# A helical minibinder on a Dioscorea Bet v I protein

The surface this binder covers is a patchwork of helices, loops and short stretches of strand, with hydrophobic side chains set among polar ones. It belongs to a Bet v I/Major latex protein domain-containing protein from Dioscorea. The 75-residue minibinder meets it mainly through helix 1, with support from helices 2 and 3. Every structure and every effect on binding here comes from computation, not experiment.

Target sequence: MVVGGFSEELKSSVSPARLWKAAVSHVHIMLPKISPQFVASMEIVQGDGGVGTIKVITFTHAIKELSVLKIHVDEVDEEKFHYKYSVVEGGNPNYESSSYKYKFEPSEDGGCLCKVSGEYKTIGDYEPTEQEKVLGKEGFLNTFMAIDAYLQANPNECA

Starting binder: SSARKSMLKFILAILMQRVLWKAKKEAEDSDDDDDDSYRRFRRKVRIVNKIAEKIEDMDEDEQEEAIEILLDLLK

Folding the sequences together gives this model.
Amino acid sequence: MVVGGFSEELKSSVSPARLWKAAVSHVHIMLPKISPQFVASMEIVQGDGGVGTIKVITFTHAIKELSVLKIHVDEVDEEKFHYKYSVVEGGNPNYESSSYKYKFEPSEDGGCLCKVSGEYKTIGDYEPTEQEKVLGKEGFLNTFMAIDAYLQANPNECA
Amino acid sequence: SSARKSMLKFILAILMQRVLWKAKKEAEDSDDDDDDSYRRFRRKVRIVNKIAEKIEDMDEDEQEEAIEILLDLLK
Repeated sequence: MVVGGFSEELKSSVSPARLWKAAVSHVHIMLPKISPQFVASMEIVQGDGGVGTIKVITFTHAIKELSVLKIHVDEVDEEKFHYKYSVVEGGNPNYESSSYKYKFEPSEDGGCLCKVSGEYKTIGDYEPTEQEKVLGKEGFLNTFMAIDAYLQANPNECA
Repeated sequence: SSARKSMLKFILAILMQRVLWKAKKEAEDSDDDDDDSYRRFRRKVRIVNKIAEKIEDMDEDEQEEAIEILLDLLK
């Protein structure tokens, strides 16, 4: 079993509370709104947003070859803005598990220091290629950056 | 927009990962003596690598074209 991951710190002008609302508590509303061309829906199919919640992304017919992306909420602390989820369907089939974390901290200018990270464990002794590692990291980072950019362009959303 | 470009990159990342996995699986499931299967695998890997090298410099039209290329490889 091979274990790996990444950590990044990103600075945003968006407040921790707005990022939390858009990326965590209301993400199922936000993603179809941000990308109606590719995201048909995101649904909470189990739970109420707490630990154990299951969320499912369904893609549009424009990319019908993609299966759903299903996640499980592993950790949620709304007071500290800490969130962890695992991909349970639609991720890299060479991974036994993969998970991602957000930690949003206030910055002095009213924005957010966004600590984001990912972890994976491979099936057996499979060694992921550098390309596989980059693709996993970029996939996660780009969903976060899309939400952040949308909030910046739409100051009244998730206020 | 910046949000749309980020979503296109997300879609591209997932599609590239799926193309690589499917190509590897097809190569593993074929006869070991099948040179055409290995060549098809190598071609798909080269296409993914070329898209990955260019992804940060692609405009939205180029990103959408790359999505179509990857979808064709999954058919």

Each candidate is made from, and compared with, the best design so far, called the reference. Mutations are always in the binder.

## Helix 1 and its flanking contacts

Histidine in place of Arg18, with glutamine in place of Leu20, makes for an essentially unchanged binder in the prediction. Arg18 only grazes the target's loops, whereas histidine rests on target Leu66 and Pro93. Position 20 stays at the fringe of target Gln131 and Leu135. The extra packing brings no evident benefit, and the starting design remains the reference.

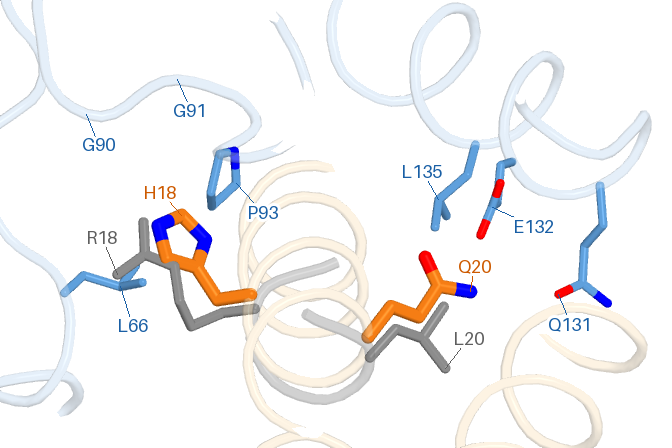
Histidine in place of Arg18 and glutamine in place of Leu20 near target Leu66, Pro93 and Gln131, with old side chains gray, new ones orange and target residues blue. Dashes in these pictures mark polar contacts in a single prediction; a bond that most other predictions lack is treated as absent in the text.

The next candidate has valine in place of Ile11, tryptophan in place of Lys24 and threonine in place of Glu56, and the computed verdict is strongly destabilizing for binding. Ile11 touches target Phe38, Phe59 and Ile63; valine, one carbon shorter, misses Phe59. Trp24 settles against target Tyr126, and Thr56 removes a negative charge near target Glu138. Both look helpful, so I suspect the valine, although it is not tested alone.

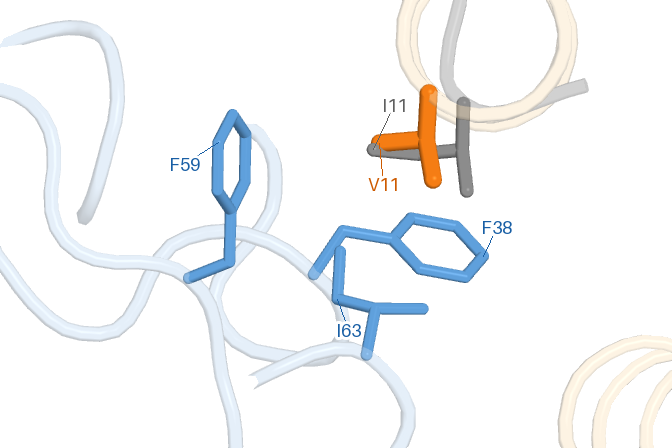
Valine in place of Ile11, beside target Phe38, Phe59 and Ile63.

The mutant with tyrosine in place of Ala3 and arginine in place of Glu64 should bind much as the reference does. Tyrosine keeps alanine's contacts with target Ala146, Ala149 and Tyr150 and adds Ala153. Arg64 gains a hydrogen bond to target Gln37 while binder Arg4 loses its own, perhaps an even trade.

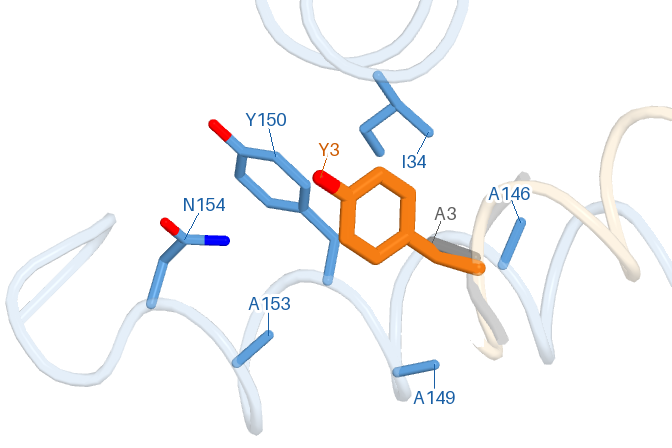
Tyrosine in place of Ala3, beside target Ala146, Ala149, Tyr150 and Ala153.

Threonine in place of Ser6 and valine in place of Ile67 make for a far worse predicted binder. In the reference, Ser6 lies against target Met145 and Ala146, and Ile67 against target Phe38. The candidate cannot be placed reliably, so contacts do not explain why such modest mutations cost so much.

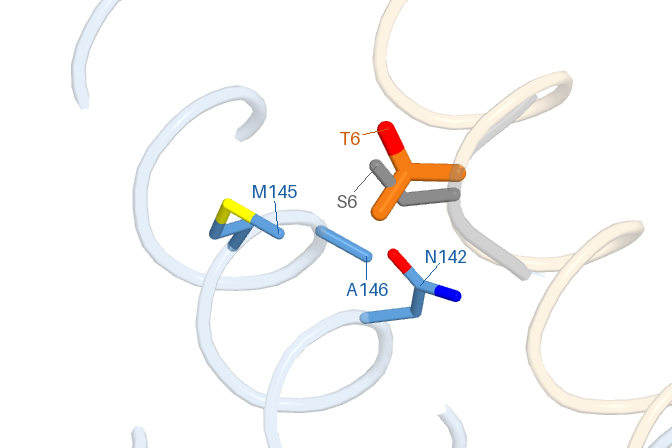
Threonine in place of Ser6, with target Asn142, Met145 and Ala146.

For valine in place of Leu8 and tyrosine in place of Leu20, the prediction is a large loss of binding. Tyrosine hydrogen-bonds to target Thr129 and lies against Glu132, but valine nearly loses the hold that leucine has on target Phe38, and the binder shifts. The new polar contact may be poor compensation for uncovering an aromatic ring.

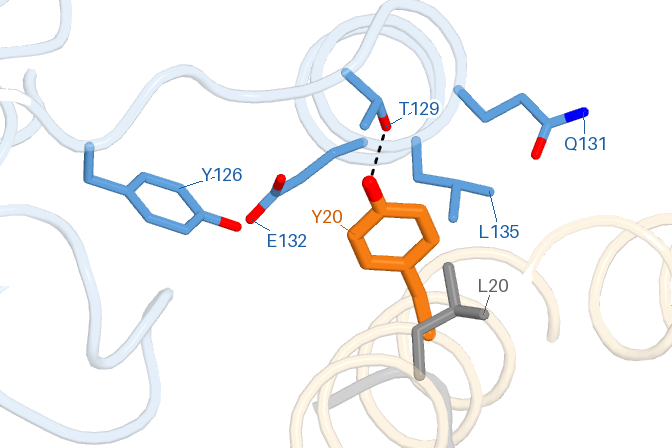
Tyrosine in place of Leu20, near target Thr129, Gln131 and Glu132.

With phenylalanine in place of Met7, valine in place of Ile11 and glutamate in place of Leu74, the candidate should bind far less avidly. Phe7 keeps methionine's contacts and adds target Val39. Val11 again falls short of target Phe59, and Glu74 puts an acid against target Glu65. Either lost packing or charge repulsion could be responsible.

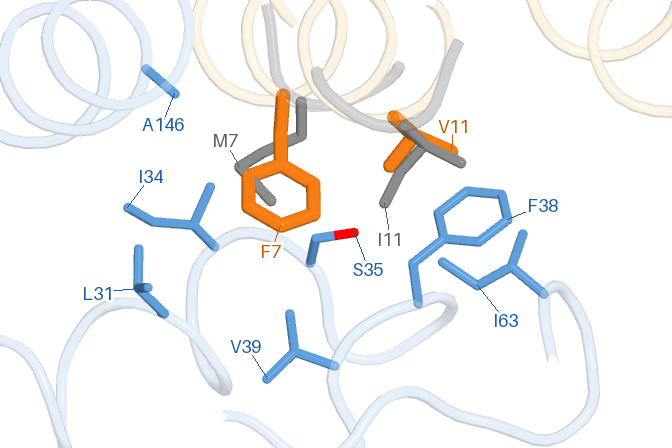
Phenylalanine in place of Met7 and valine in place of Ile11, near target Ser35, Phe38, Val39 and Ile63.

## The middle of helix 1 and the target's loops

Arginine in place of Lys9 and methionine in place of Gln17 make for a much poorer binder in the model. The original residues lie against target Asn142 and Asn92, respectively. No dependable bound arrangement emerges, which leaves the cause open.

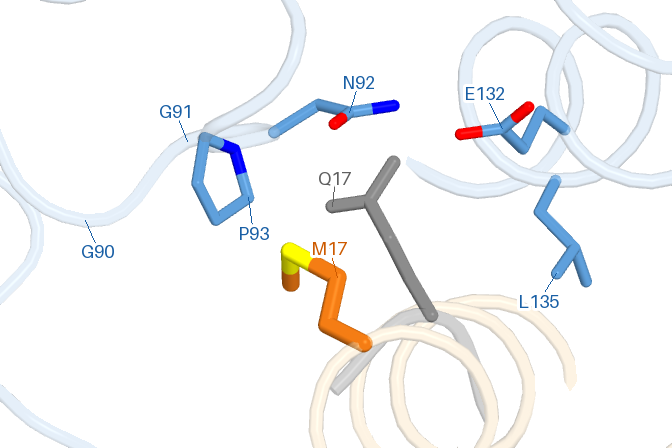
Methionine in place of Gln17, laid onto the reference pose near target Asn92, Pro93 and Leu135.

For glutamine in place of Ile14 and isoleucine in place of Gln17, the computed verdict is stabilizing for binding. Position 14 keeps its contact with target Leu66, while Ile17 retains target Asn92 and adds Leu135, a natural partner for a branched hydrocarbon. Binder Phe10 also gains target Phe59 and Leu69, and binder Met7 gains target Ile34. The helix seems to seat better, though neither mutation can be credited alone. Both are carried forward in the new reference.

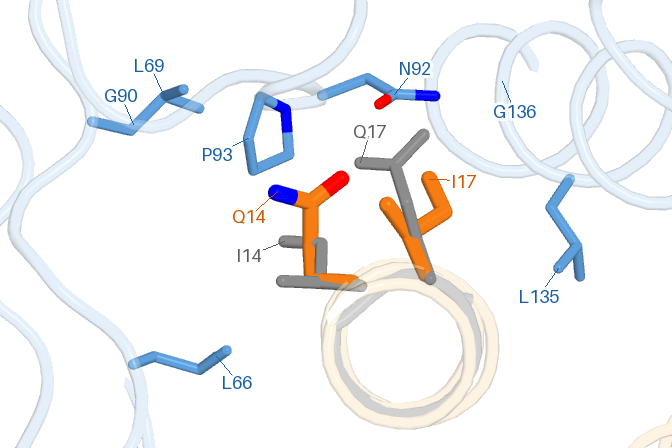
Glutamine in place of Ile14 and isoleucine in place of Gln17, near target Leu66, Asn92 and Leu135.

The mutant with phenylalanine in place of Leu15 and histidine in place of Leu74 should bind far less avidly than this reference. The leucines cover target Leu66 and Glu65, neighbours in one loop. Rigid rings may fit poorly there, but without a trustworthy model of the complex that is conjecture.

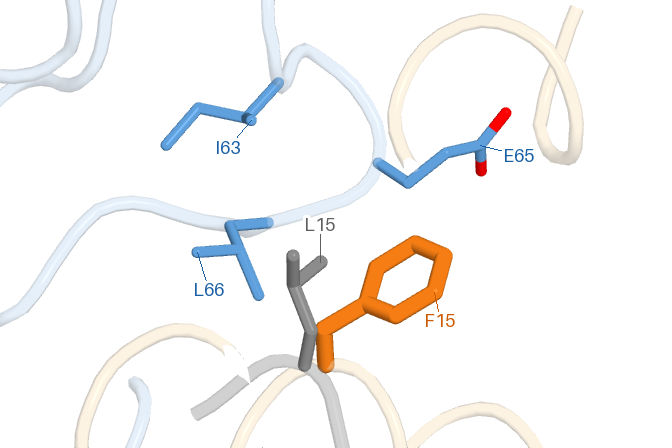
Phenylalanine in place of Leu15, laid onto the reference pose beside target Ile63, Glu65 and Leu66.

Tyrosine in place of Phe10, valine in place of Ile11 and isoleucine in place of Trp21 make for a far weaker predicted binder. Tyr10 keeps target Phe59 and Gly139 but loses Leu69 and Thr143, perhaps because its hydroxyl suits this largely apolar site poorly. Val11 once more loses target Phe59, while Ile21 still meets target Pro93. The binder shifts as well, so the blame is hard to divide.

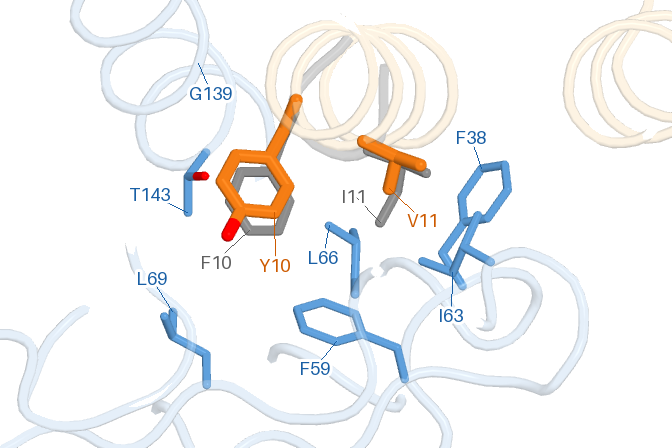
Tyrosine in place of Phe10 and valine in place of Ile11, among target Phe38, Phe59, Leu69 and Thr143.

## Around target Phe38 and Ala146

Histidine in place of Met7, glutamine in place of Leu8 and lysine in place of Trp21 are computed to be strongly destabilizing for binding. Met7 normally nestles among target Leu31, Ile34, Ser35 and Ala146, while binder Leu8 covers target Phe38 and binder Trp21 covers target Pro93. The candidate finds no convincing placement, plausibly because all three hydrophobic contacts are handed to polar side chains.

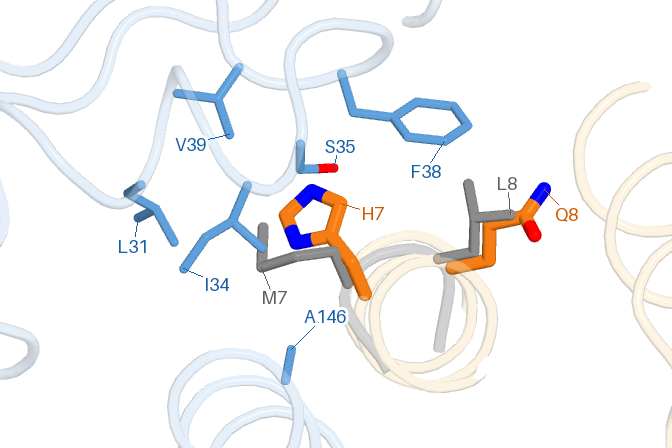
Histidine in place of Met7 and glutamine in place of Leu8, with target Leu31, Ile34 and Phe38.

A candidate with serine in place of Ala3, glutamate in place of Arg18 and tyrosine in place of Leu74 should bind much more weakly. Ser3 and Tyr74 add hydrogen bonds to the target backbone at Ala146 and Glu65. Glu18 still bonds to target Ser67 but loses arginine's bonds to the backbone of target Gly90 and Gly91, and binder Ile17 leaves target Asn92. An acid may be unwelcome beside these loops, though its effect is not isolated.

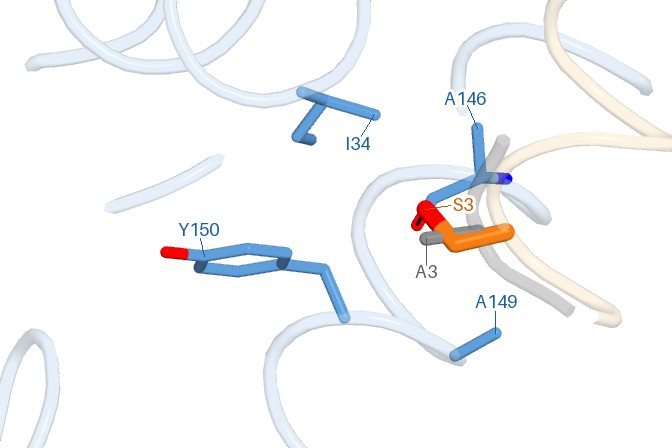
Serine in place of Ala3, beside target Ala146, Ala149 and Tyr150.

Serine in place of Lys9, with tryptophan in place of both Met16 and Glu64, makes for a far worse binder by computation. In the reference, Lys9 leans on target Asn142 and Met16 on target Leu135, while Glu64 just brushes target Gln37. The candidate's position is too uncertain to tell lost contact from excess bulk.

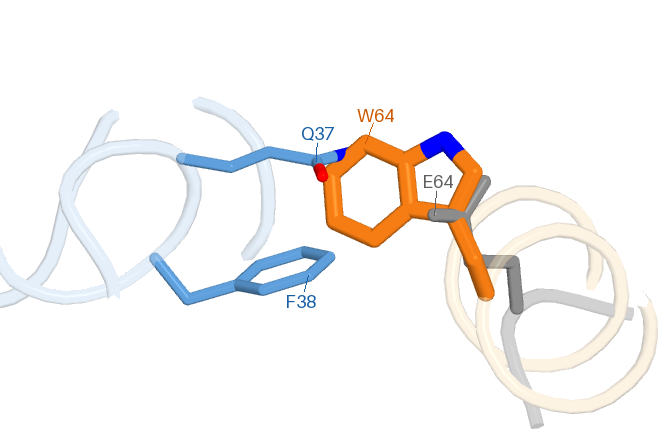
Tryptophan in place of Glu64, laid onto the reference pose near target Gln37 and Phe38.

With tyrosine in place of Arg4, serine in place of Met7 and glutamate in place of Ile67, the predicted verdict is severely destabilizing. The mutations remove the arginine that bonds to target Gln37, shrink the side chain against target Leu31 and Ile34, and put a charge where isoleucine covers target Phe38. No reliable complex results; lost hydrophobic packing is a reasonable guess.

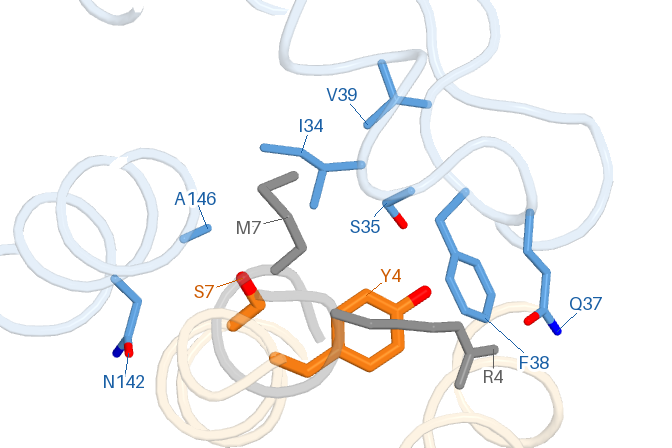
Serine in place of Met7 and tyrosine in place of Arg4, laid onto the reference pose near target Ile34, Ser35 and Gln37.

The mutant with histidine in place of Ser6, phenylalanine in place of Met7 and leucine in place of Glu64 should bind more avidly than the reference. His6 keeps target Met145 and Ala146 and adds a hydrogen bond to Asn142. Phe7 keeps target Ile34 and Ser35, trading Leu31 and Ala146 for Val39. Leu64 turns a nearly idle acidic position into hydrophobic cover for target Phe38. Phe7 also appears in an earlier losing candidate, so the credit stays with the set. All three enter the reference.

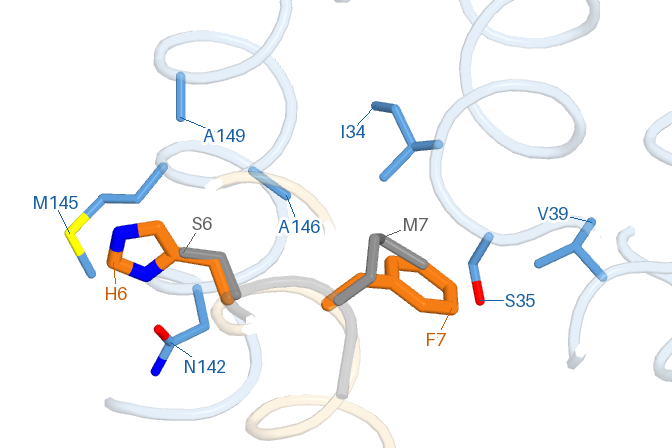
Phenylalanine in place of Met7 and histidine in place of Ser6, near target Ile34, Val39 and Asn142.

## The rim near target Pro93 and Gln131

Histidine in place of both Trp21 and Ala52 makes for a binder with about the same predicted affinity. His21 stays on target Pro93 and bonds to Asn94. Where Ala52 hardly reaches the target, histidine bonds to target Gln131 and Glu138 and lies against Val134 and Leu135. The cost of stripping water from these polar groups may cancel the gain. Neither mutation is kept.

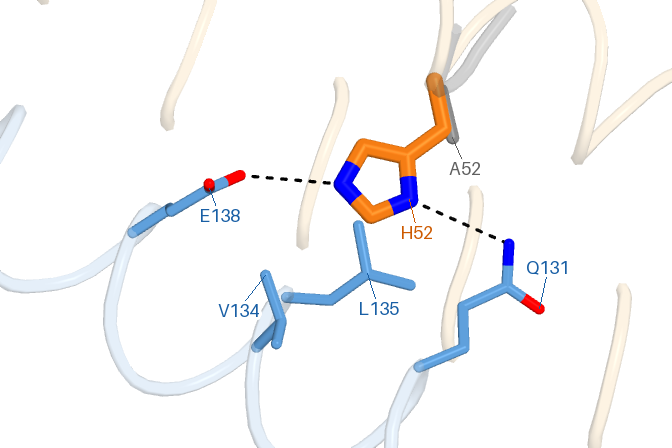
Histidine in place of Ala52, beside target Gln131, Val134, Leu135 and Glu138.

Methionine in place of Leu8, leucine in place of Arg18 and glutamine in place of Asn49 are computed to be roughly neutral for binding. Methionine still covers target Phe38. Leu18 gives up the bonds to target Gly90 and Gly91, and Gln49 the bond to target Gln131. These bonds therefore look dispensable, and their loss at position 18 is unlikely by itself to explain the earlier glutamate candidate. The reference stands.

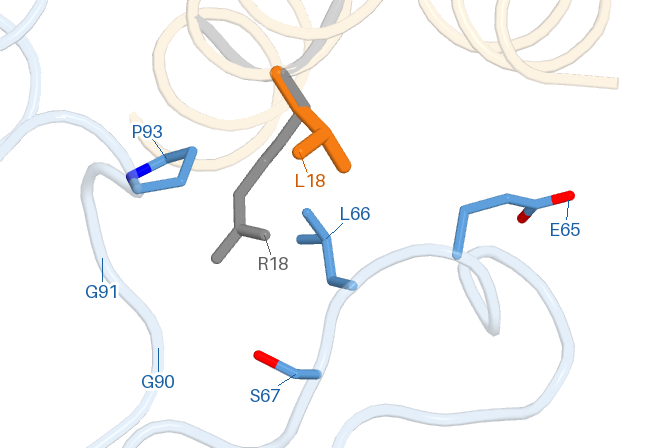
Leucine in place of Arg18, near target Leu66, Gly90, Gly91 and Pro93.

With histidine in place of Ala52 and arginine in place of Lys54, the candidate should bind about as well as the reference. His52 again bonds to target Gln131 and reaches Val134 and Leu135, while position 54 makes no lasting target contact with either side chain. Extra contact here again brings no clear advantage, and neither mutation is kept.

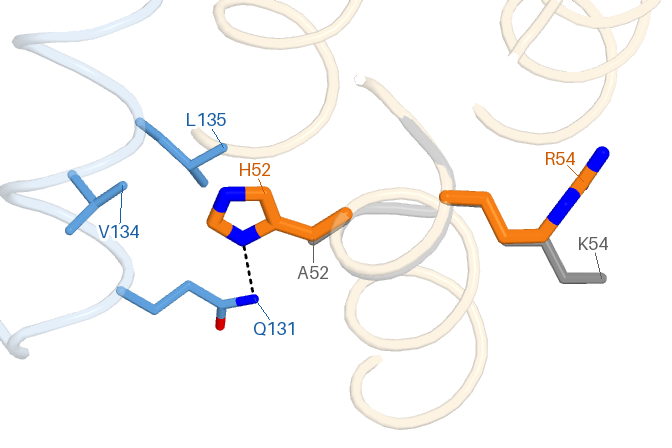
Histidine in place of Ala52 and arginine in place of Lys54, with target Gln131, Val134 and Leu135.

## The interface as a whole

The best design carries His6, Phe7, Gln14, Ile17 and Leu64. It is predicted to bind better than the starting design, and its interface is modelled with confidence.

Final binder: SSARKHFLKFILAQLMIRVLWKAKKEAEDSDDDDDDSYRRFRRKVRIVNKIAEKIEDMDEDEQLEAIEILLDLLK

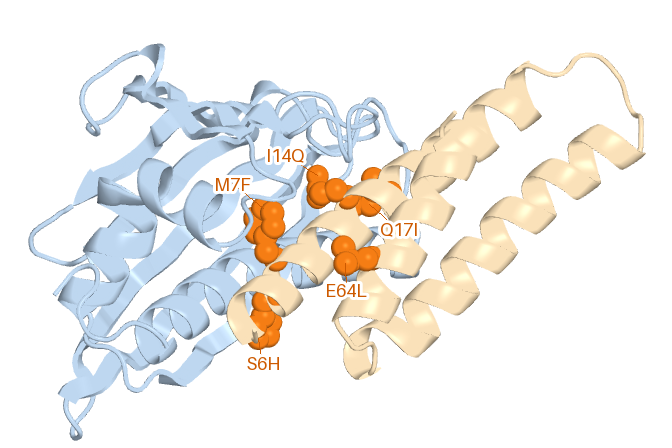
The final complex, with the target pale blue, the binder pale orange and side chains that differ from the start as orange spheres.

The predictions favor a largely hydrophobic face on helix 1: phenylalanine at 7 against target Ile34 and Val39, phenylalanine at 10 over target Gly139 and Thr143, isoleucine at 11 reaching target Phe59, and isoleucine at 17 spanning target Asn92 and Leu135. They also favor sizeable apolar side chains at binder positions 8, 64 and 67 around target Phe38. Polar residues fit at 6, where histidine bonds to target Asn142, and at 14, where glutamine lies on target Leu66. Extra hydrogen bonds from binder positions 21 and 52 offer little.

The predictions disfavor valine at 8 or 11, small or polar residues at 7, and acids at 18, 67 or 74. Each of those warnings comes from mutations made in combination; the most consistent concerns valine at 11, which always loses target Phe59 and always accompanies a large fall in predicted binding.